# Mutating a nanobody against a CRM domain protein

## The starting design

The starting design is a nanobody modelled against a helix-and-loop surface of a CRM domain-containing protein from Desulfurococcaceae.

Target: MRKKERKVGEVLSEPARVRLGKNGINENVLNEIKRHLDEEKIIKVKVLKSLIKMGYEVNQVAEEVASALNAEIIDVRGHTFTLRSKPKRS

Starting nanobody: QVQLQESGGGLVQPGGSLRLSCAASGSTFTPALMGWYRQPPGKQREWVATIFKSGNPSYADSVKGRFAISRDNAKNTVYLQMNDLKPEDTAVYYCNAYAEPRSSWGQGTQVTVSS

This is the structural model for those sequences.
């Protein structure tokens, strides 16, 4: 599905593209989210209960991941957050 | 580009402690995520611990309660305090820094836990 620009409403109503679990947040996970962002521009990420039980807060995870990937947070609800890619300057 | 230099590895008896350090240089940015990975003999490299710029850490199950990661953002340095070391902790420990658009790896420091 190249070319087709996804609408925010479509992403918010779909299942999460990436799930964050007890394996923690590390380089592999950030790279996975980055790949989806580069391809789809808008993706939803779910924070599984196993990660929340380890003491993570969804809002804080969203902020840290977005900062690490230079992405925009466009929604945080329940145990999910939605990211939108920003234009890169390099 | 970020360059990483590990230090603090060595030979230690079971139950002992070591502190690893890794300094990042060649960048004006504070890396968003820094961490430690290890490669045991004959095995693939595995994640050990990571820490966000905010100081929020994450640990692999095998090291929780024994290892503590911390960082000094002013020095772009990450630390790994390893306590109650076991023979299975023997590995080359690699430092990693994630600073978009890519990550950087150090050359590794050997940790050997042997009776």
């Amino acid at each position: 599905m190249r070319k087709k620009e996804r609408k925010v409403g479509e992403v918010l109503s779909e299942p999460a593209r990436v799930r964050l679990g007890k394996n923690g947040i590390n380089e592999n996970v950030l790279n996975e989210i980055k790949r989806h962002l580069d391809e789809e521009k808008i993706i939803k990420v779910k924070v599984l209960k196993s990660l929340i039980k380890m003491g993570y807060e969804v809002n804080q995870v969203a902020e840290e991941v977005a900062s690490a990937l230079n992405a925009e947070i466009i929604d945080v609800r329940g145990h999910t957050f939605t990211l939108r890619s920003k234009p890169k300057r390099s | 580009q970020v360059q990483l230099q590990e230090s603090g590895g060595g030979l230690v008896q079971p139950g002992g402690s070591l502190r690893l350090s890794c300094a990042a240089s060649g960048s004006t940015f504070t890396p968003a995520l820094m961490g430690w990975y290890r490669q045991p003999p004959g095995k693939q490299r595995e994640w050990v611990a990571t820490i966000f710029k905010s100081g929020n850490p994450s640990y692999a199950d095998s090291v929780k309660g024994r290892f503590a990661i911390s960082r000094d953002n002013a020095k772009n340095t990450v630390y790994l305090q390893m306590n109650d070391l076991k023979p299975e902790d023997t590995a080359v420990y690699y430092c990693n820094a994630y600073a978009e658009p890519r990550s950087s790896w150090g050359q590794g420091t050997q940790v050997t836990v042997s009776s």

All structures and binding effects here are computed, judged from a predicted interface rather than measured. Numbering runs sequentially along each chain, without an antibody scheme.

The nanobody's CDR2 loop lies against target Ile25, Tyr56 and Glu64, while CDR3 reaches target Glu27, Leu30, Lys34 and Leu69. CDR1 touches target Asn26, Leu30 and Ala68. From the framework, Trp47 covers target Asn23, Gly24 and Asn26, and Tyr37 hydrogen-bonds to the backbone of target Glu27.

Each candidate is made from the best design so far and compared with it. All mutations are in the nanobody.

## F52L and S103E

Binder Phe52 rests on target Ile25 and Glu64, and binder Ser103 hydrogen-bonds to target Glu27. With both replaced, computed binding drops sharply, and no reliable pose emerges. A glutamate beside target Glu27 could be repelled, though the two mutations cannot be separated.

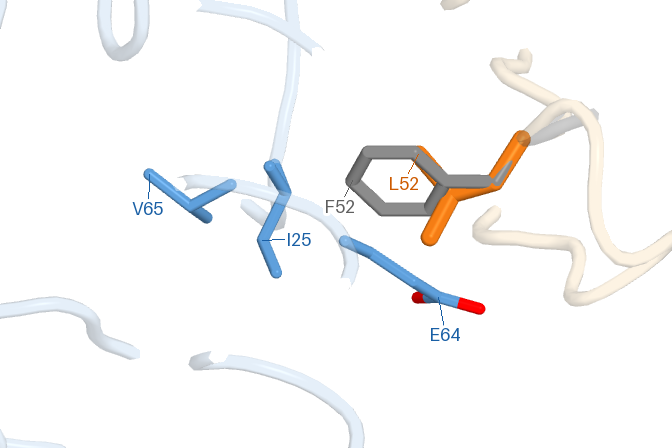
F52L overlaid on the earlier pose near target Ile25, Glu64 and Val65, with the old side chain gray, the new one orange and target residues blue. Throughout, dashed lines are the polar contacts of just the one model drawn; some don't hold up in repeat predictions, and the text doesn't count them.

## F52Y

This candidate adds a hydroxyl to the binder ring that meets target Ile25 and Glu64. It comes out behind in the prediction, with an uncertain pose. Burying a hydroxyl without a hydrogen-bond partner is costly, which may be the problem here.

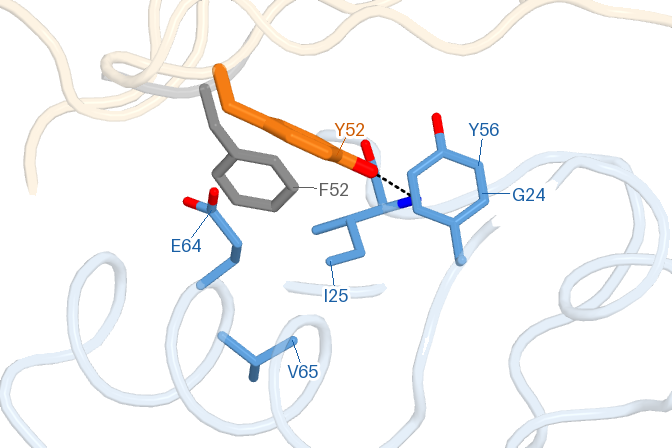
F52Y among target Ile25, Tyr56, Glu64 and Val65.

## F52H and P57V

Binder Phe52 sits on target Ile25 and Glu64, and the backbone of binder Pro57 hydrogen-bonds to target Tyr56. Computed binding stays about level, and neither mutation is kept. The nanobody docks differently, with His52 on target Glu63 and Val57 grazing target Glu72, so the tie says little about histidine at the original site.

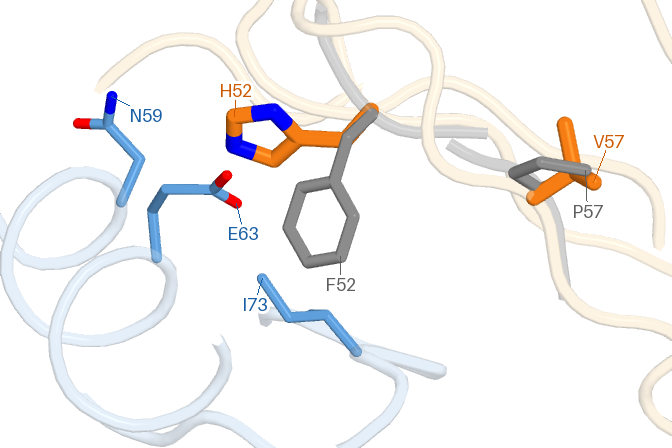
F52H and P57V near target Asn59, Glu63 and Ile73, with the old binder overlaid on the new pose.

## L33Q and F52H

Binder Leu33 contacts target Asn26 and Leu30, and binder Phe52 contacts target Ile25 and Glu64. The pair is predicted to be very damaging and leaves no dependable pose. Both replacements are more polar, so they may cover the target's hydrophobic side chains poorly.

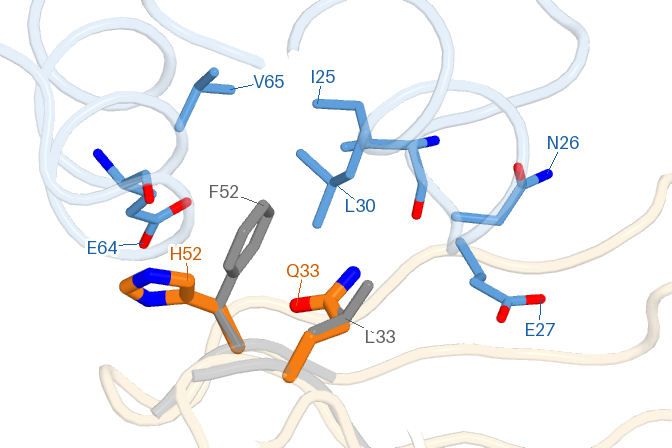
L33Q and F52H overlaid on the earlier pose near target Ile25, Leu30 and Glu64.

## Y59F and Y98S

Binder Tyr59 has no steady target contact, whereas binder Tyr98 lies across target Glu27, Leu30 and Leu69. This candidate falls far behind in the prediction and cannot be placed with confidence. Losing the large side chain at 98 is the likelier cause, although Y59F is not tested alone.

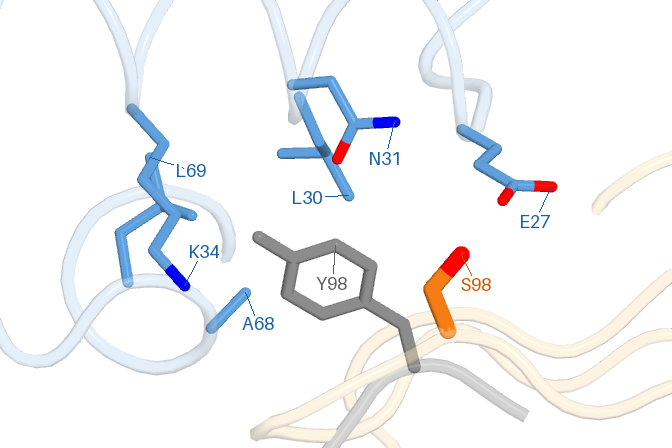
Y98S near target Glu27, Leu30 and Leu69.

## F52L, S58M and Y98R

In the binder, Phe52 touches target Ile25 and Glu64, Ser58 hydrogen-bonds to target Tyr56, and Tyr98 covers target Glu27, Leu30 and Leu69. Computed binding goes up, and all three mutations are carried forward.

Leu52 now meets target Tyr56 and Glu64, and Met58 spreads over target Gly24, Ile25 and Tyr56. Arg98 lies on target Leu30 and Ala68, forms a salt bridge with Glu27 and hydrogen-bonds to Asn31. Both the wider nonpolar contact and the charge pairing could help, but no single mutation can take the credit.

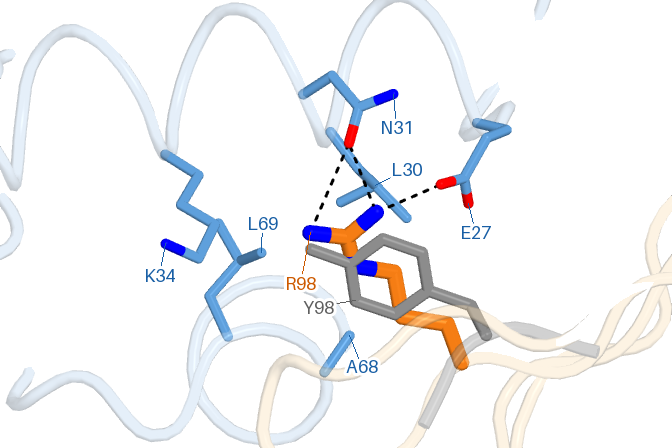
Y98R beside target Glu27, Leu30, Asn31 and Ala68.

## L33M

Binder Leu33 now lies against target Leu30 and Ala68. Methionine is predicted to be advantageous and is kept. It reaches target Ile25 and Glu64 instead, while binder Glu100 gains contact with target Lys34. A longer, unbranched side chain probably fits this space more easily while remaining hydrophobic.

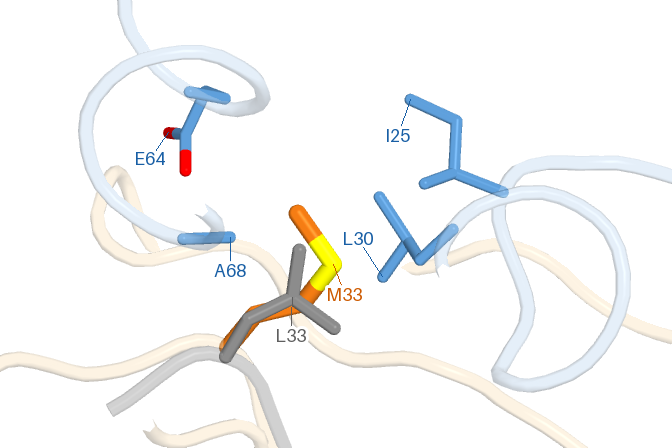
L33M among target Ile25, Leu30, Glu64 and Ala68.

## N56R

At this point binder Asn56 leans on target Tyr56. With arginine, computed binding goes down steeply. Arg56 keeps that contact and adds a hydrogen bond to target Gln60, but binder Lys53 loses its hydrogen bond to target Ser67, and binder Glu100 its salt bridge with target Lys34. In this setting, the local gain seems to come at the expense of the wider fit.

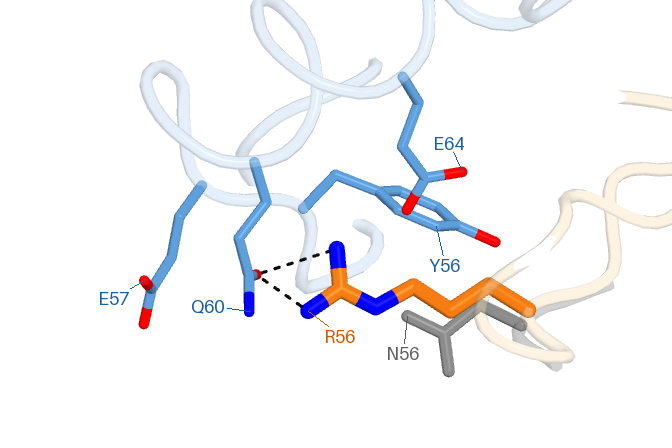
N56R near target Tyr56, Gln60 and Glu64.

## K53N, M58K and S103H

Binder Lys53 hydrogen-bonds to target Ser67 and, through its backbone, to Glu64. Binder Met58 covers target Gly24, Ile25, Leu51 and Tyr56, and binder Ser103 bonds to target Glu27. The combination is predicted to be highly damaging, with no trustworthy pose. A charge in the largely nonpolar site of Met58 is one plausible cause among the three.

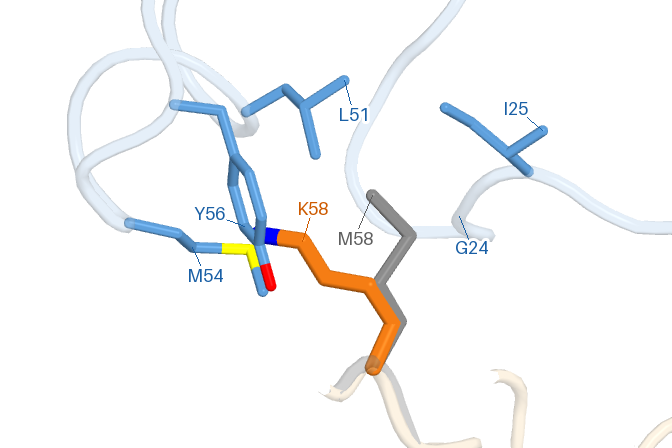
M58K overlaid on the earlier pose near target Ile25, Leu51 and Tyr56.

## K53L, R98G and E100D

Binder Lys53 bonds to target Glu64 and Ser67, while binder Arg98 and Glu100 form salt bridges with target Glu27 and Lys34, respectively. The candidate comes out far behind, and the prediction settles on no clear pose. Leucine cannot make a side-chain hydrogen bond, glycine has no side chain and aspartate has less reach, so each may contribute.

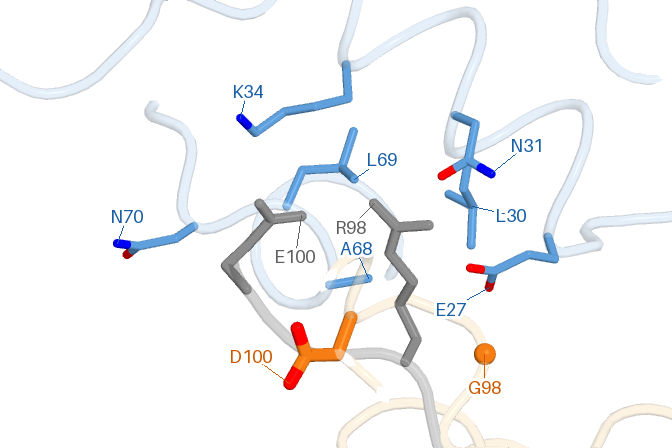
R98G and E100D overlaid on the earlier pose near target Glu27, Leu30 and Lys34.

## L52Y and S54A

Binder Leu52 touches target Tyr56 and Glu64, and binder Ser54 hydrogen-bonds to Glu64 through both side chain and backbone. Computed binding falls heavily, and the pose becomes unreliable. Tyrosine at 52 may again fit badly, but removing the serine hydroxyl could also matter.

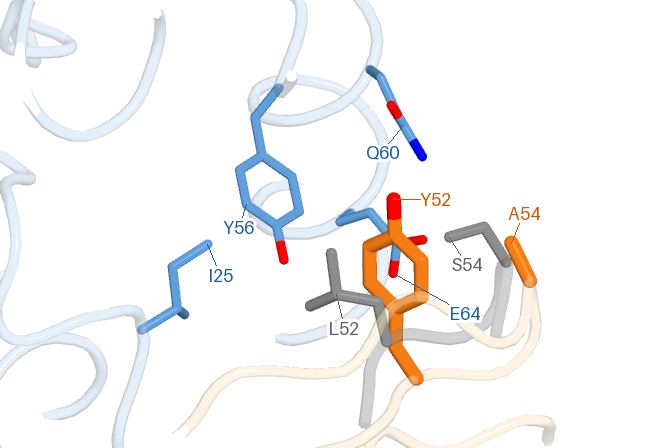
L52Y and S54A overlaid on the earlier pose near target Ile25, Tyr56 and Glu64.

## R98K

Binder Arg98 pairs with target Glu27, bonds to Asn31 and lies on Leu30 and Ala68. Lysine is predicted to be severely damaging, leaving the docking uncertain. Positive charge alone appears insufficient. Arginine's flat guanidinium group offers a packing surface and a spread of hydrogen-bond donors that lysine lacks.

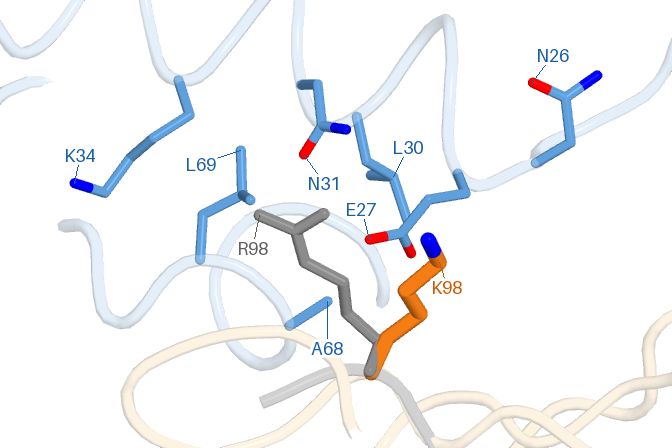
R98K overlaid on the earlier pose near target Glu27, Leu30 and Asn31.

## L52F and N56R

Binder Leu52 and Asn56 both touch target Tyr56, and Leu52 also meets target Glu64. This pair comes out ahead in the prediction and is carried forward.

Phe52 returns to target Ile25 and Glu64, while Arg56 lies along target Gln60 and forms a salt bridge with Glu64. Binder Tyr59 and Lys64 gain hydrogen bonds to target Tyr56 and Met54, respectively. Since N56R fared badly beside Leu52, the phenylalanine may help position the arginine, though L52F is not tested alone.

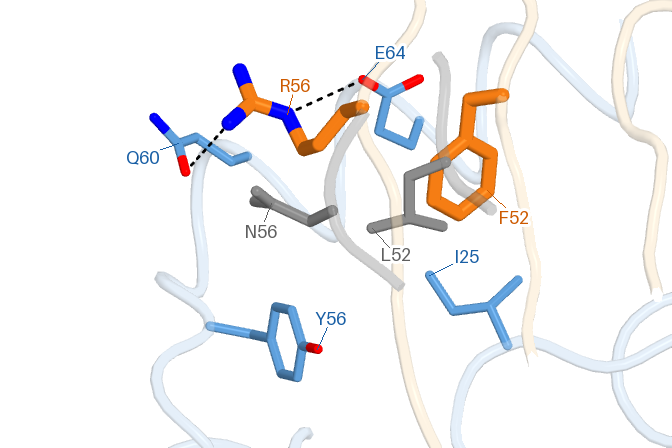
L52F and N56R among target Ile25, Tyr56, Gln60 and Glu64.

## P57T and R98F

Binder Pro57 only brushes target Tyr56. Binder Arg98 pairs with target Glu27, bonds to Asn31 and touches Leu30. Computed binding rises, and both mutations are kept.

Thr57 remains marginal, while Phe98 covers target Glu27, Leu30 and Leu69, as the original tyrosine did. A ring on the two leucines may make up for the lost salt bridge, although removing proline could also help by freeing the CDR2 backbone.

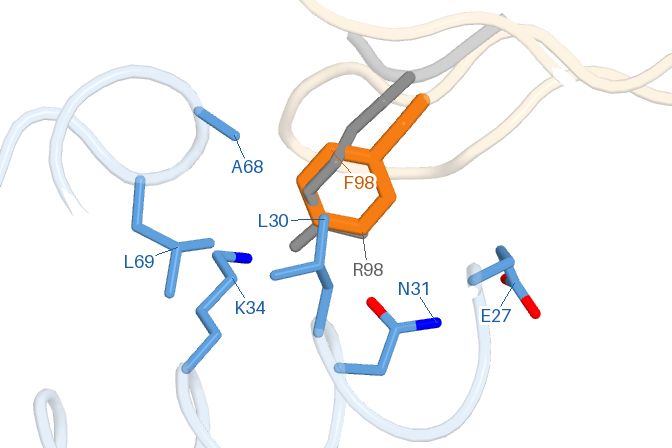
R98F against target Glu27, Leu30 and Leu69.

## F52H, Y59W and S103N

Binder Phe52 rests on target Ile25 and Glu64, the backbone of binder Tyr59 bonds to target Tyr56, and binder Ser103 bonds to target Glu27. The prediction puts this candidate far behind, without a convincing pose. Added polarity at 52 or added bulk at 59 or 103 could be responsible.

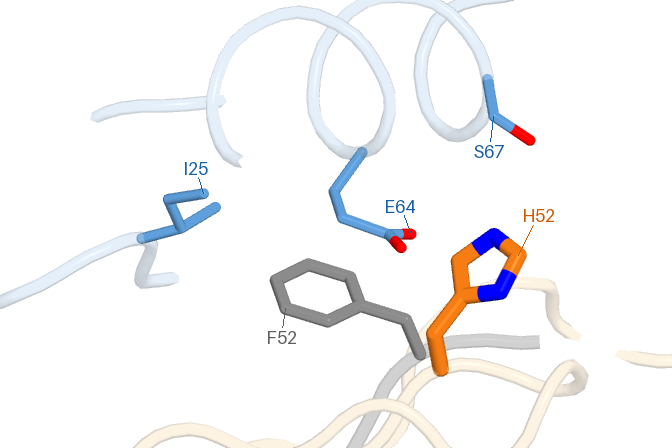
F52H overlaid on the earlier pose near target Ile25, Glu64 and Ser67.

## T57A

Binder Thr57 makes only glancing contact with target Tyr56. Alanine is predicted to be tolerated, with no clear gain, so threonine stays. Ala57 is just as peripheral, which suggests that the threonine side chain contributes little.

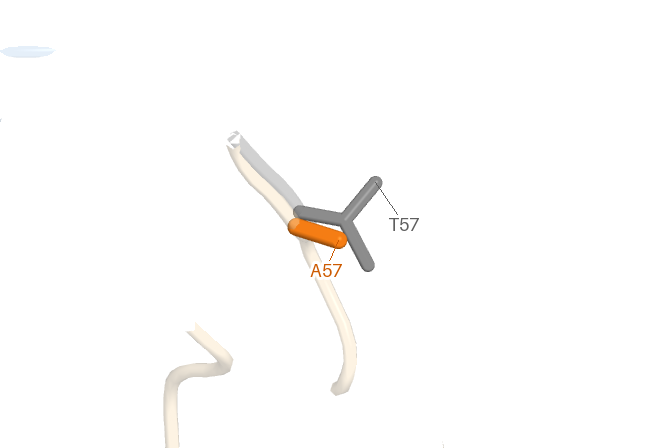
T57A, with no target residue close enough to be drawn.

## F52L and Y59V

Binder Phe52 contacts target Ile25 and Glu64, and binder Tyr59 makes its backbone hydrogen bond to target Tyr56. Computed binding goes down by a wide margin.

Leu52 keeps both contacts, but Val59 merely skims target Met54. Binder Arg56 loses its salt bridge with target Glu64, and binder Met58 loses touch with target Leu51. This fits the idea that Arg56 depends on Phe52, though Y59V could also shift the loop.

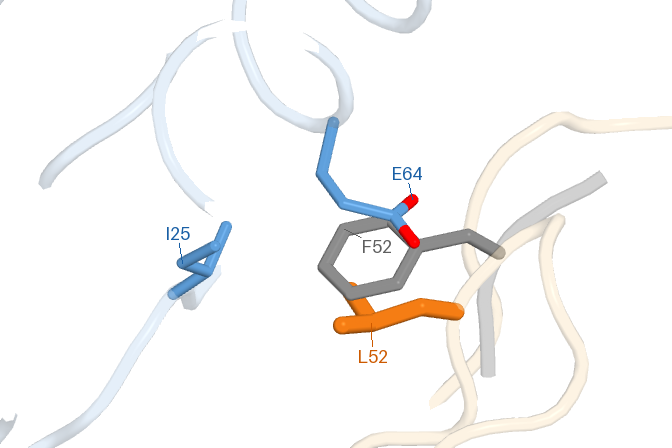
F52L beside target Ile25 and Glu64.

## The best design

The best design overall is the candidate that introduced P57T and R98F. It differs from the start by L33M, N56R, P57T, S58M and Y98F, and is predicted to bind far better, with a confidently modelled interface.

Final nanobody: QVQLQESGGGLVQPGGSLRLSCAASGSTFTPAMMGWYRQPPGKQREWVATIFKSGRTMYADSVKGRFAISRDNAKNTVYLQMNDLKPEDTAVYYCNAFAEPRSSWGQGTQVTVSS

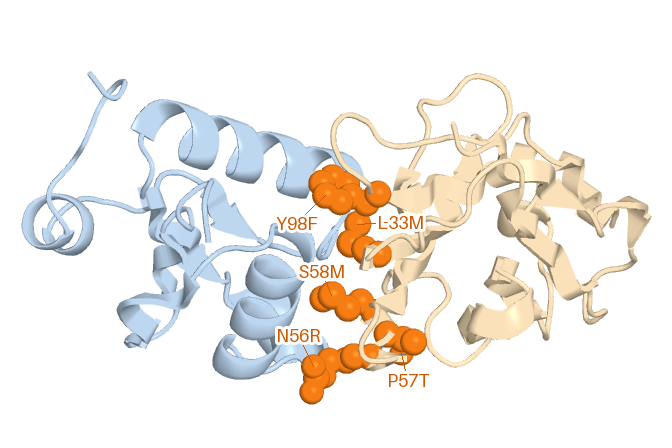
The final complex, with the target pale blue, the binder pale orange and side chains that differ from the start as orange spheres.

## What this target wants from a binder

The predictions favor hydrophobic cover around target Ile25, supplied by binder Met33, Phe52 and Met58, with Met58 extending to target Leu51 and Tyr56. Of these choices, only methionine at 33 improves computed binding as a lone mutation. At binder position 98 they favor a large side chain with a flat face over target Leu30: phenylalanine in the best design, with arginine also workable.

Polar contacts surround this core. Binder Ser54 and Arg56 engage target Glu64, and binder Ser103 bonds to target Glu27. Binder Tyr37 and Thr50 bond to the target backbone, and Trp47 covers the adjoining loop, though these three are never varied. Binder position 57 accepts threonine or alanine.

The predictions argue against tyrosine at binder position 52, lysine at 98, and Arg56 alongside Leu52. With less certainty, because these mutations come in groups, they also disfavor polar residues at 33 or 58, tiny ones at 98, and replacing Lys53, Ser54, Tyr59 or Ser103.